Designing a minibinder against a DUF960 protein

How can a small protein cover greasy side chains while also satisfying the backbone groups and charges around them? That was the problem posed by this site on a DUF960 domain-containing protein from Clostridiaceae, where helices, strands and loops offered a mixed surface.

The target sequence: MFKKNNRYVTRGVNEEIDIRLQLIIWSMIDKLNDEGNVELDYLQVFKLRKEDNKIVINQSQEVPKYSRTYEIELEDIEIDNEIKVYVIDNGVEGSTMLFPWEY

The starting binder, 70 residues long: RRKSLLERLIERYGPDYIYEFPPDAAENEDFLRRFLAALARADPSDGTRVVVKLEGVPAELPRYYPLELQ

Computed backbone of the complex, before any changes:
Amino acid sequence: MFKKNNRYVTRGVNEEIDIRLQLIIWSMIDKLNDEGNVELDYLQVFKLRKEDNKIVINQSQEVPKYSRTYEIELEDIEIDNEIKVYVIDNGVEGSTMLFPWEY
Amino acid sequence: RRKSLLERLIERYGPDYIYEFPPDAAENEDFLRRFLAALARADPSDGTRVVVKLEGVPAELPRYYPLELQ
């Protein structure tokens, strides 16, 4: 699930989400998968916000219920409110990063 | 057969709406390497919040690839 090949992003995500954050989001999936302690749900929910000089990224899934949060010091990224992003695995088709309103 | 997520997105928005990831650029690979190293140095928490400090990271990375799909 969430193989490293056949990964896609929508144009909406690519235009609105800094590439550094895109790279981090995929790596958070890879890390959780590689740890082997939690079975990954094929819908991963990411919530991005800015707190002071840090970007806060929460990763969550519903089944099994799990979440984790990273605080990352990154320059030149502004987020006015919370942004929600999905990453969805579709088996052999691969995985797609998209906004909830694109789903 | 049932339409896949990608097929539905392409039908709704057009084939140029989907980009292949990651962009194949040395700067993107370097950023990811630095992030993973910083993550490995972060103090473990009880699993609820992990603080990662990135230093010396470029403010900009190369442009993404608008790739053809299927």

All structures and changes in binding came from computation, and none was measured. A script chose swaps in the binder, and each variant was compared with the working design, the best so far. Swaps were carried forward only where stated. Target residues are called out as such, and all others belong to the binder.

1. Y17R with I18V was expected to hurt badly. In a loop, Y17 had rested against target T10, R11 and E102, while I18, in the first strand, met target Y8. The variant could not be placed reliably on the target, so there were no new contacts to interpret.

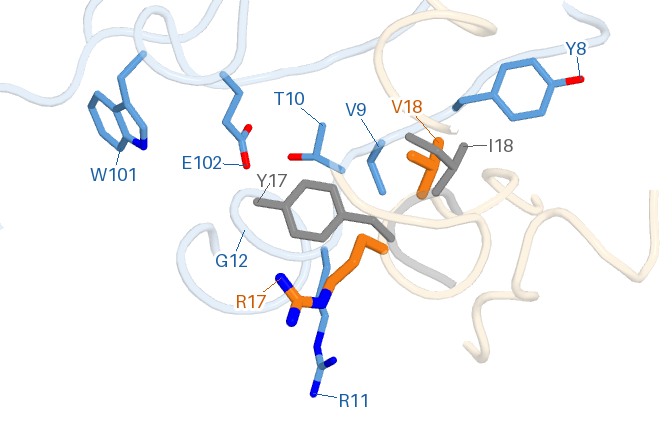
Y17R and I18V near target Y8, R11 and E102, with old side chains gray, new ones orange and target residues blue. Throughout, dashed lines are the polar contacts of just the one model drawn; only those that persist from model to model count as bonds in the text.

2. L5V with Y64V was expected to make little difference. In the first helix, valine still reached target I88 and Y103, suggesting that a smaller hydrophobic group sufficed. Loop residue 64 gained contact with target N14.

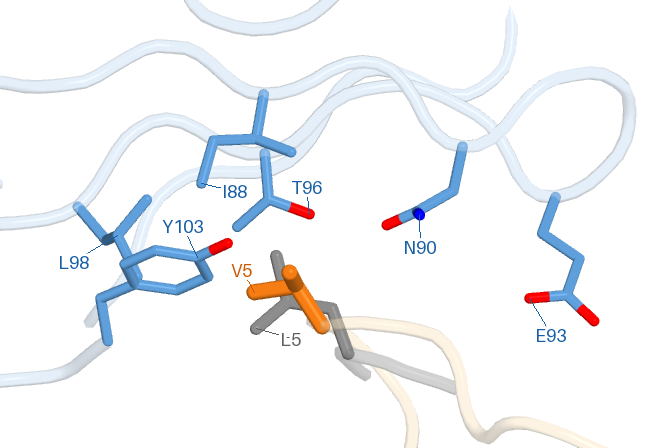
L5V beside target I88, N90 and Y103.

3. L39A and T48S left predicted binding about the same. In the second helix, alanine kept leucine's contact with target K31 but lost target Y70. Loop residue 48 gave up its backbone hydrogen bond to target T69, with no evident net cost.

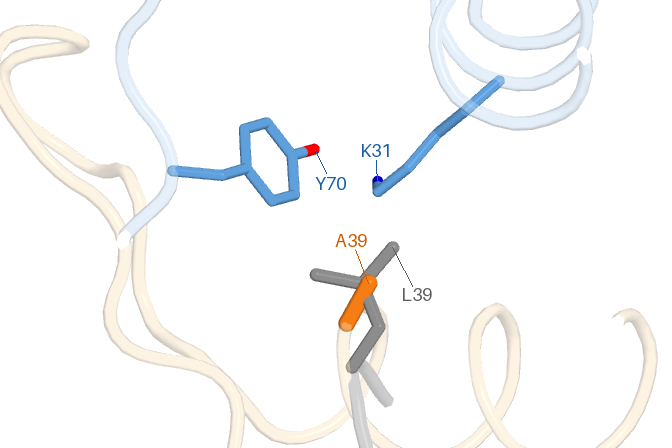
L39A with target K31 and Y70.

4. Y17S with R41E was expected to hurt. Serine kept the backbone hydrogen bond to target R11 but lost the ring's packing and the hydrogen bond to target E102. Position 41 had no steady contact either way, making the missing tyrosine the likelier cause.

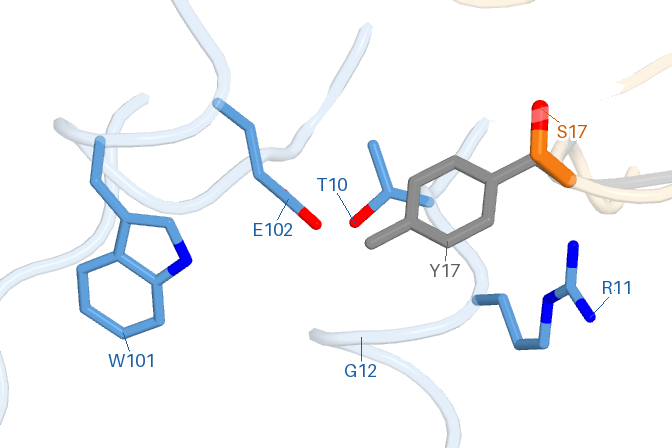
Y17S near target T10, R11 and E102.

5. Next came Y17Q and E20I, a pair expected to hurt. Glutamine still lay against target R11 but no longer engaged target T10 or E102. Strand position 20 met target Y8 before and after, so suspicion again fell on losing the ring.

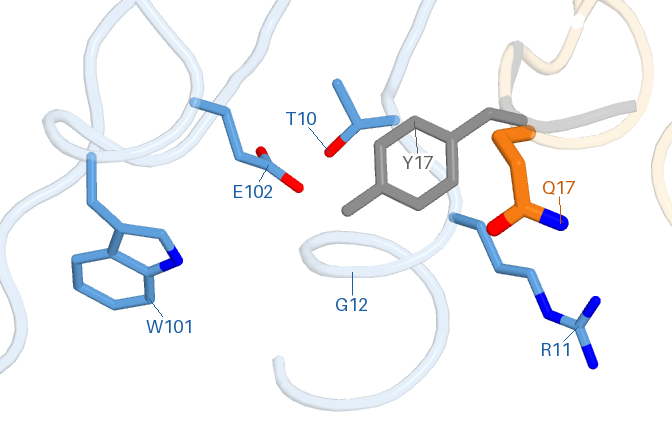
Y17Q beside target T10, R11 and E102.

6. For E20Q with L32F, little change was expected. Q20 stayed against target Y8. In the second helix, phenylalanine settled onto target L23 and S27, which leucine had only grazed, but the fuller contact brought the pair no clear advantage.

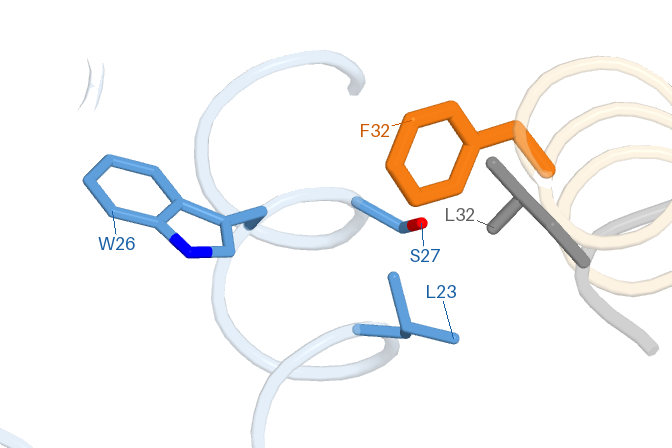
L32F facing target L23, W26 and S27.

7. The combination of Y17S and A59K was expected to hurt. Serine again retained only the backbone link to target R11. Loop residue K59 formed a new salt bridge with target D76, apparently too little to compensate.

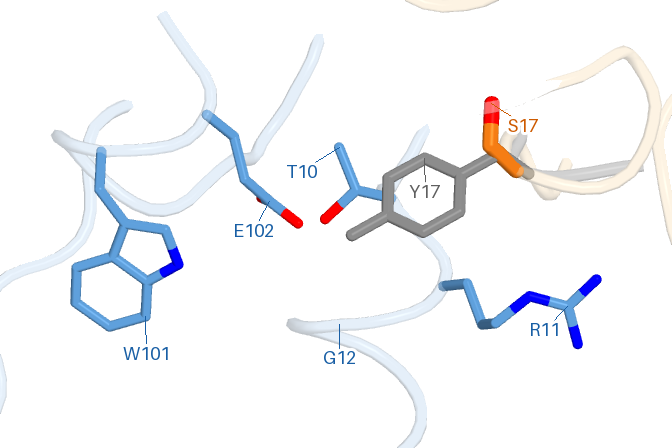
Y17S with target R11, W101 and E102.

8. R12Y together with V52Y was expected to hurt severely. R12, in the first helix, had brushed target W101 and E102, and V52, in the second strand, had paired its backbone with target E71 and E73. No dependable bound structure emerged, leaving the cause unexplained.

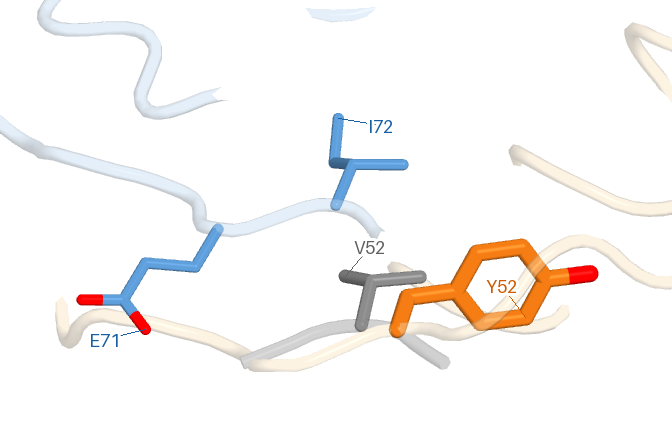
V52Y next to target E71 and I72.

9. E20R with F21L was expected to help, and both entered the working design. Arginine kept the contact with target Y8 and added hydrogen bonds to target N6 and the backbone of target N5, acting as a donor where glutamate could not. In the adjoining loop, leucine held target R7 but shed phenylalanine's other contacts, including target L23 and W26. The new bonds may have outweighed that loss, though neither swap was tested alone.

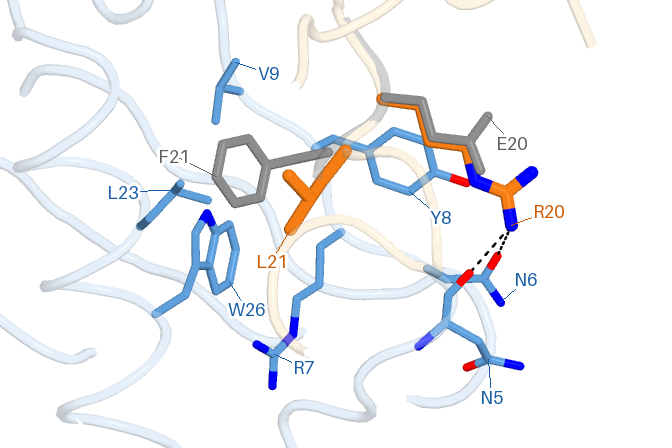
F21L and E20R among target N5, N6, R7, Y8 and W26.

10. Swapping in L32Q and E68Y was expected to help, and the pair was kept. Glutamine stayed against target L23 while hydrogen-bonding to its backbone and to target S27. Loop position 68 had no steady contact before or after. A polar partner plausibly suited this stretch of target helix, although an indirect effect of Y68 remained possible.

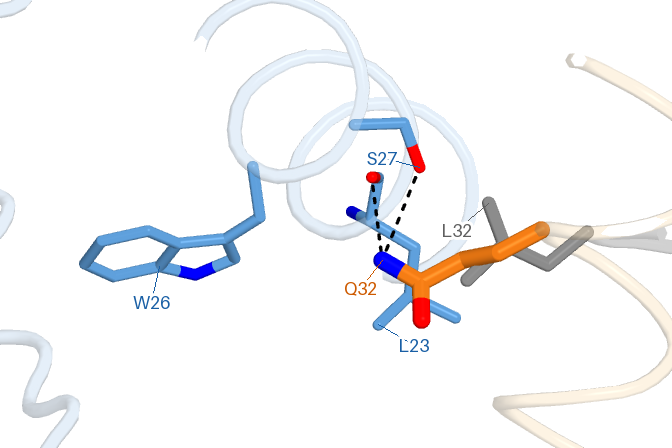
L32Q alongside target L23, W26 and S27.

11. Together, V50I, P62G and Y64A were expected to help, and all were carried forward. In the second strand, isoleucine preserved backbone pairing with target T69 and E71 and contact with target Y70, while also reaching target R68. Position 62 still only skimmed target I19. A64 relinquished tyrosine's hold on target V9, I19 and W26, while L21 gained target L23 and W26. Either the longer strand residue or this repacking could have contributed.

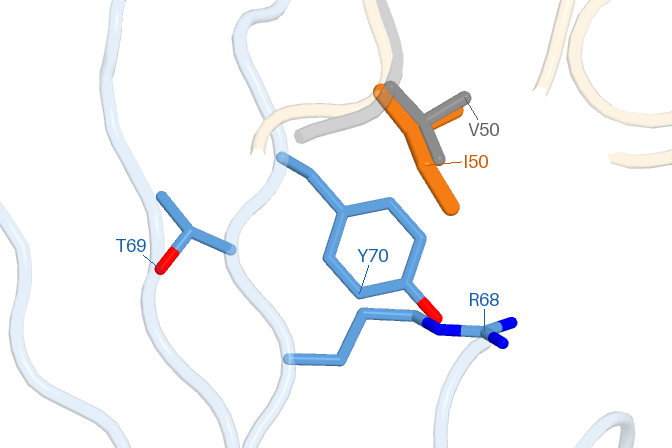
V50I against target R68, T69 and Y70.

12. L21V with L39Q was expected neither to help nor to hurt. Valine retained target R7 and W26, trading target L23 for target Y8, so a smaller hydrophobic residue seemed acceptable. Q39 kept target Y70 but lost target K31.

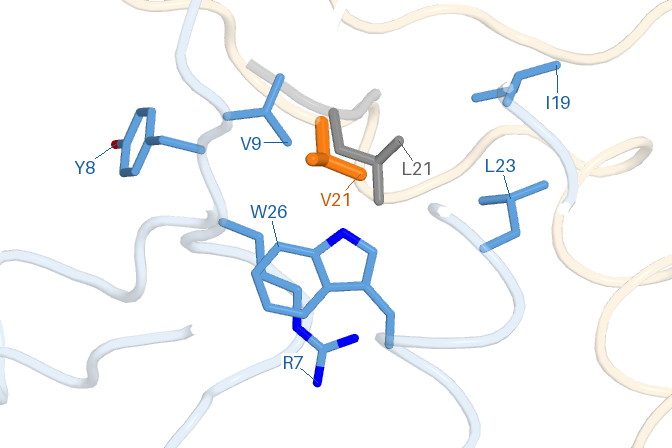
L21V among target R7, Y8, L23 and W26.

13. Y13F and N28V were jointly expected to hurt. In the first helix, phenylalanine kept target E102 and added target W101. In the second, valine met target L23 as asparagine had. These contacts did not explain the result, though polar links vanished elsewhere, including the salt bridge from D16 to target R11.

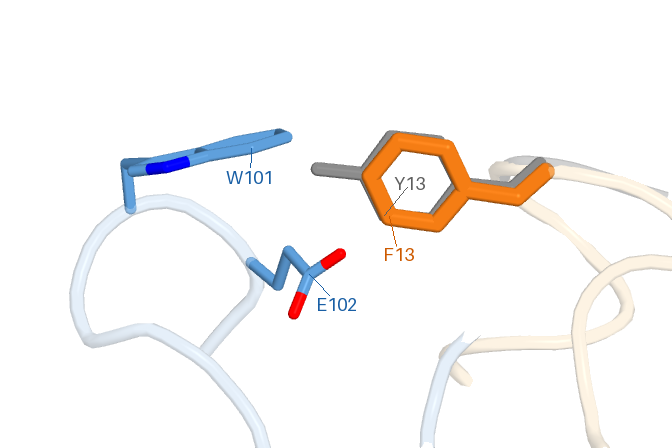
Y13F beside target W101 and E102.

14. With T48H and V52Y, predicted binding hardly moved. Position 48 remained marginal. Y52 leaned on target I72 and kept backbone pairing with target E73, losing that with target E71. This tolerance cast suspicion on R12Y in variant 8, although the working design had since changed.

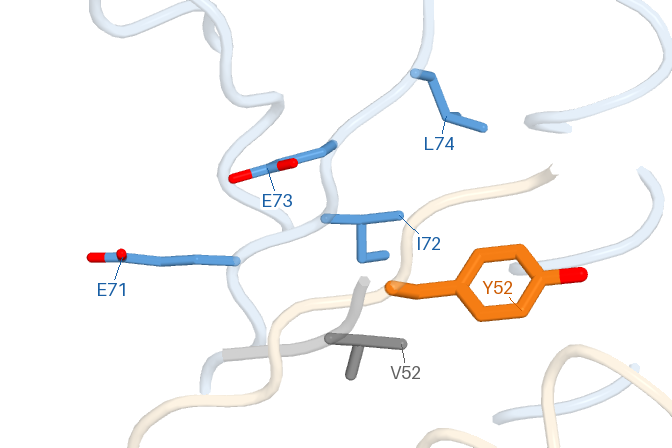
V52Y along target E71, I72 and E73.

15. Y17S, Y19N and F35W were expected to hurt greatly. Positions 17 and 19 kept their backbone bonds, but between them lost side-chain contact with target V9, T10, R11, N14 and E102. In the second helix, W35 stayed against target I24 and added a hydrogen bond to target S27. Removing both neighbouring rings was a plausible cause, though tryptophan's bulk could not be cleared.

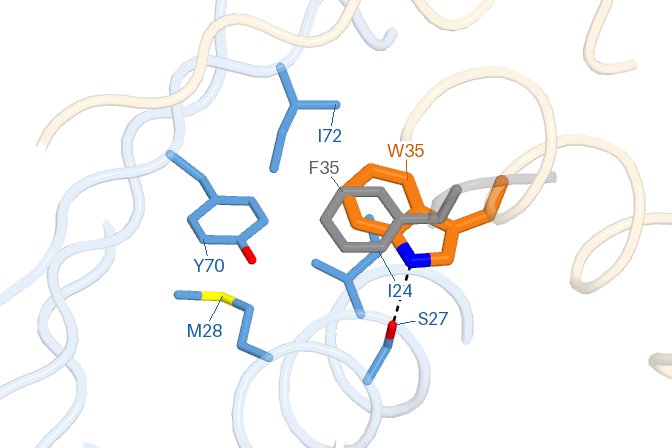
F35W amid target I24, S27, Y70 and I72.

16. Q32N with L39A was expected to help, and this became the working design. The shorter amide kept a hydrogen bond to target S27, let go of target L23 and bonded to target D30. A39 retained target K31, and F35 picked up target Y70 as position 39 left it. L39A had appeared in a neutral pair earlier, which pointed toward asparagine without proving the case.

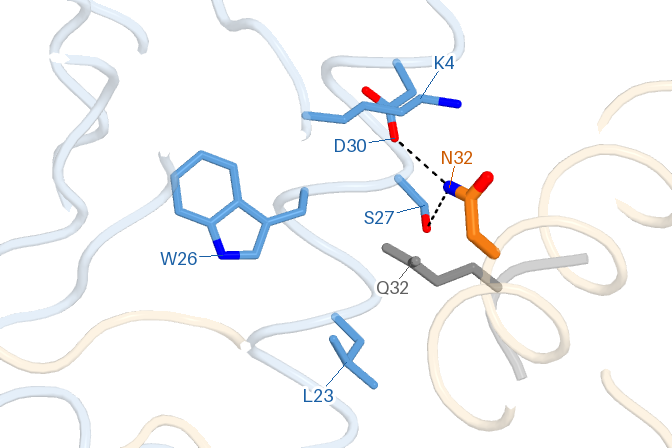
Q32N near target L23, S27 and D30.

17. S4T plus I18V was expected to be about neutral. Threonine preserved the loop's hydrogen bond to target E93, and valine still met target Y8. By inference, Y17R was the likelier culprit in variant 1, perhaps because it put positive charge beside target R11.

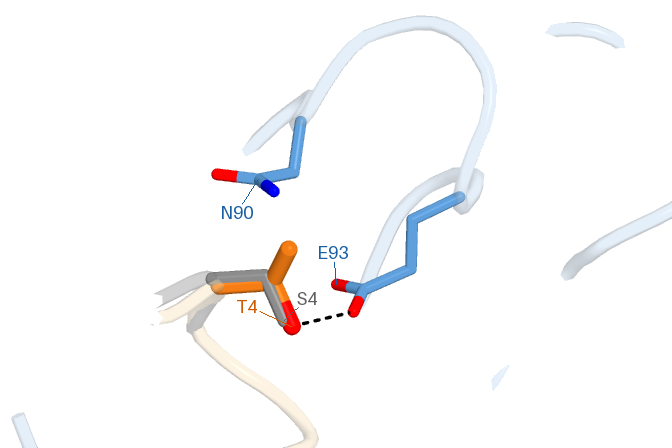
S4T with target N90 and E93.

18. Y17S paired with Y19F was expected to change little. Serine again lost tyrosine's side-chain contacts, but F19 kept a ring against target R11 and N14, and D16 gained a backbone hydrogen bond to target R11. Y17 was thus dispensable in this setting, for reasons the contacts did not fully reveal.

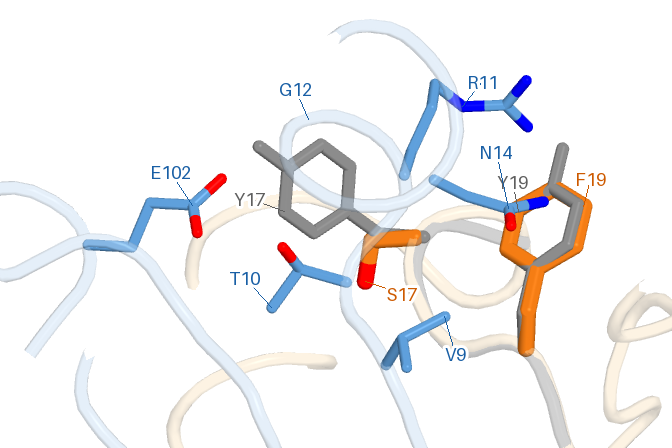
Y19F and Y17S near target V9, R11, N14 and E102.

19. L5Q with L21D was expected to hurt substantially. Glutamine kept target I88 and Y103 and added hydrogen bonds, though neighbouring L6 lost target E93 and T96. Aspartate held target R7 but lost target L23 and W26. Polar groups shed water at a cost, so either swap may have been ill suited to its hydrophobic surroundings.

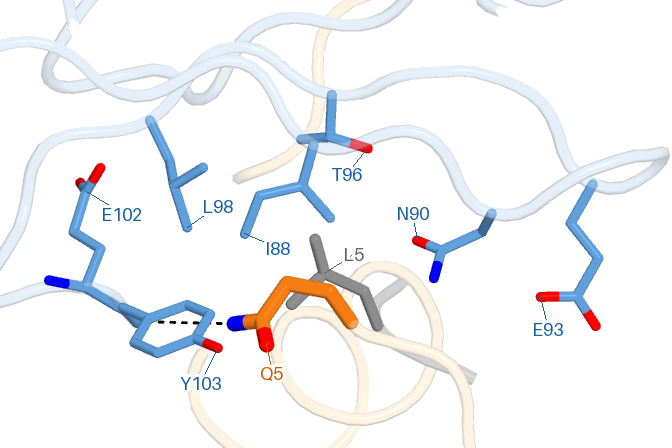
L5Q among target I88, L98, E102 and Y103.

The best design overall was variant 16, predicted to bind far better than the start. Relative to that start it carried E20R, F21L, L32N, L39A, V50I, P62G, Y64A and E68Y.

Its sequence: RRKSLLERLIERYGPDYIYRLPPDAAENEDFNRRFLAAAARADPSDGTRIVVKLEGVPAELGRAYPLYLQ

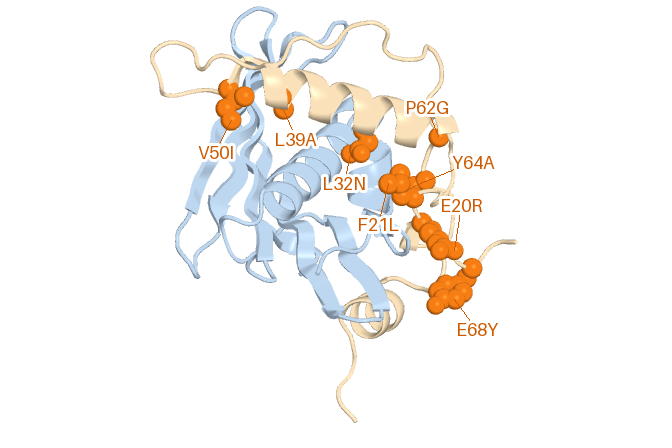
The final complex, with the target pale blue, the binder pale orange and side chains that differ from the start as orange spheres.

So what did this target want? The predictions favored backbone pairing along two stretches, with binder positions 17, 19 and 21 against target R11, V9 and R7, and positions 50 and 52 against target T69 and E71. Around that framework they favored hydrophobic side chains: leucine or valine at 5 and 21, isoleucine at 50, and the retained F31 and F35 over target I24. Aromatic rings at 17 and 19 were the safer choice, although one variant managed without the first.

The favored polar residues were arginine at 20, reaching target N5 and N6, and an amide at 32, with asparagine bridging target S27 and D30. Positions 39 and 48 were forgiving. The combinations to avoid put arginine at 17, stripped the rings from both 17 and 19, made 5 and 21 polar together, or paired R12Y with V52Y or Y13F with N28V. Because swaps always came in groups, each preference for a single residue remained an inference.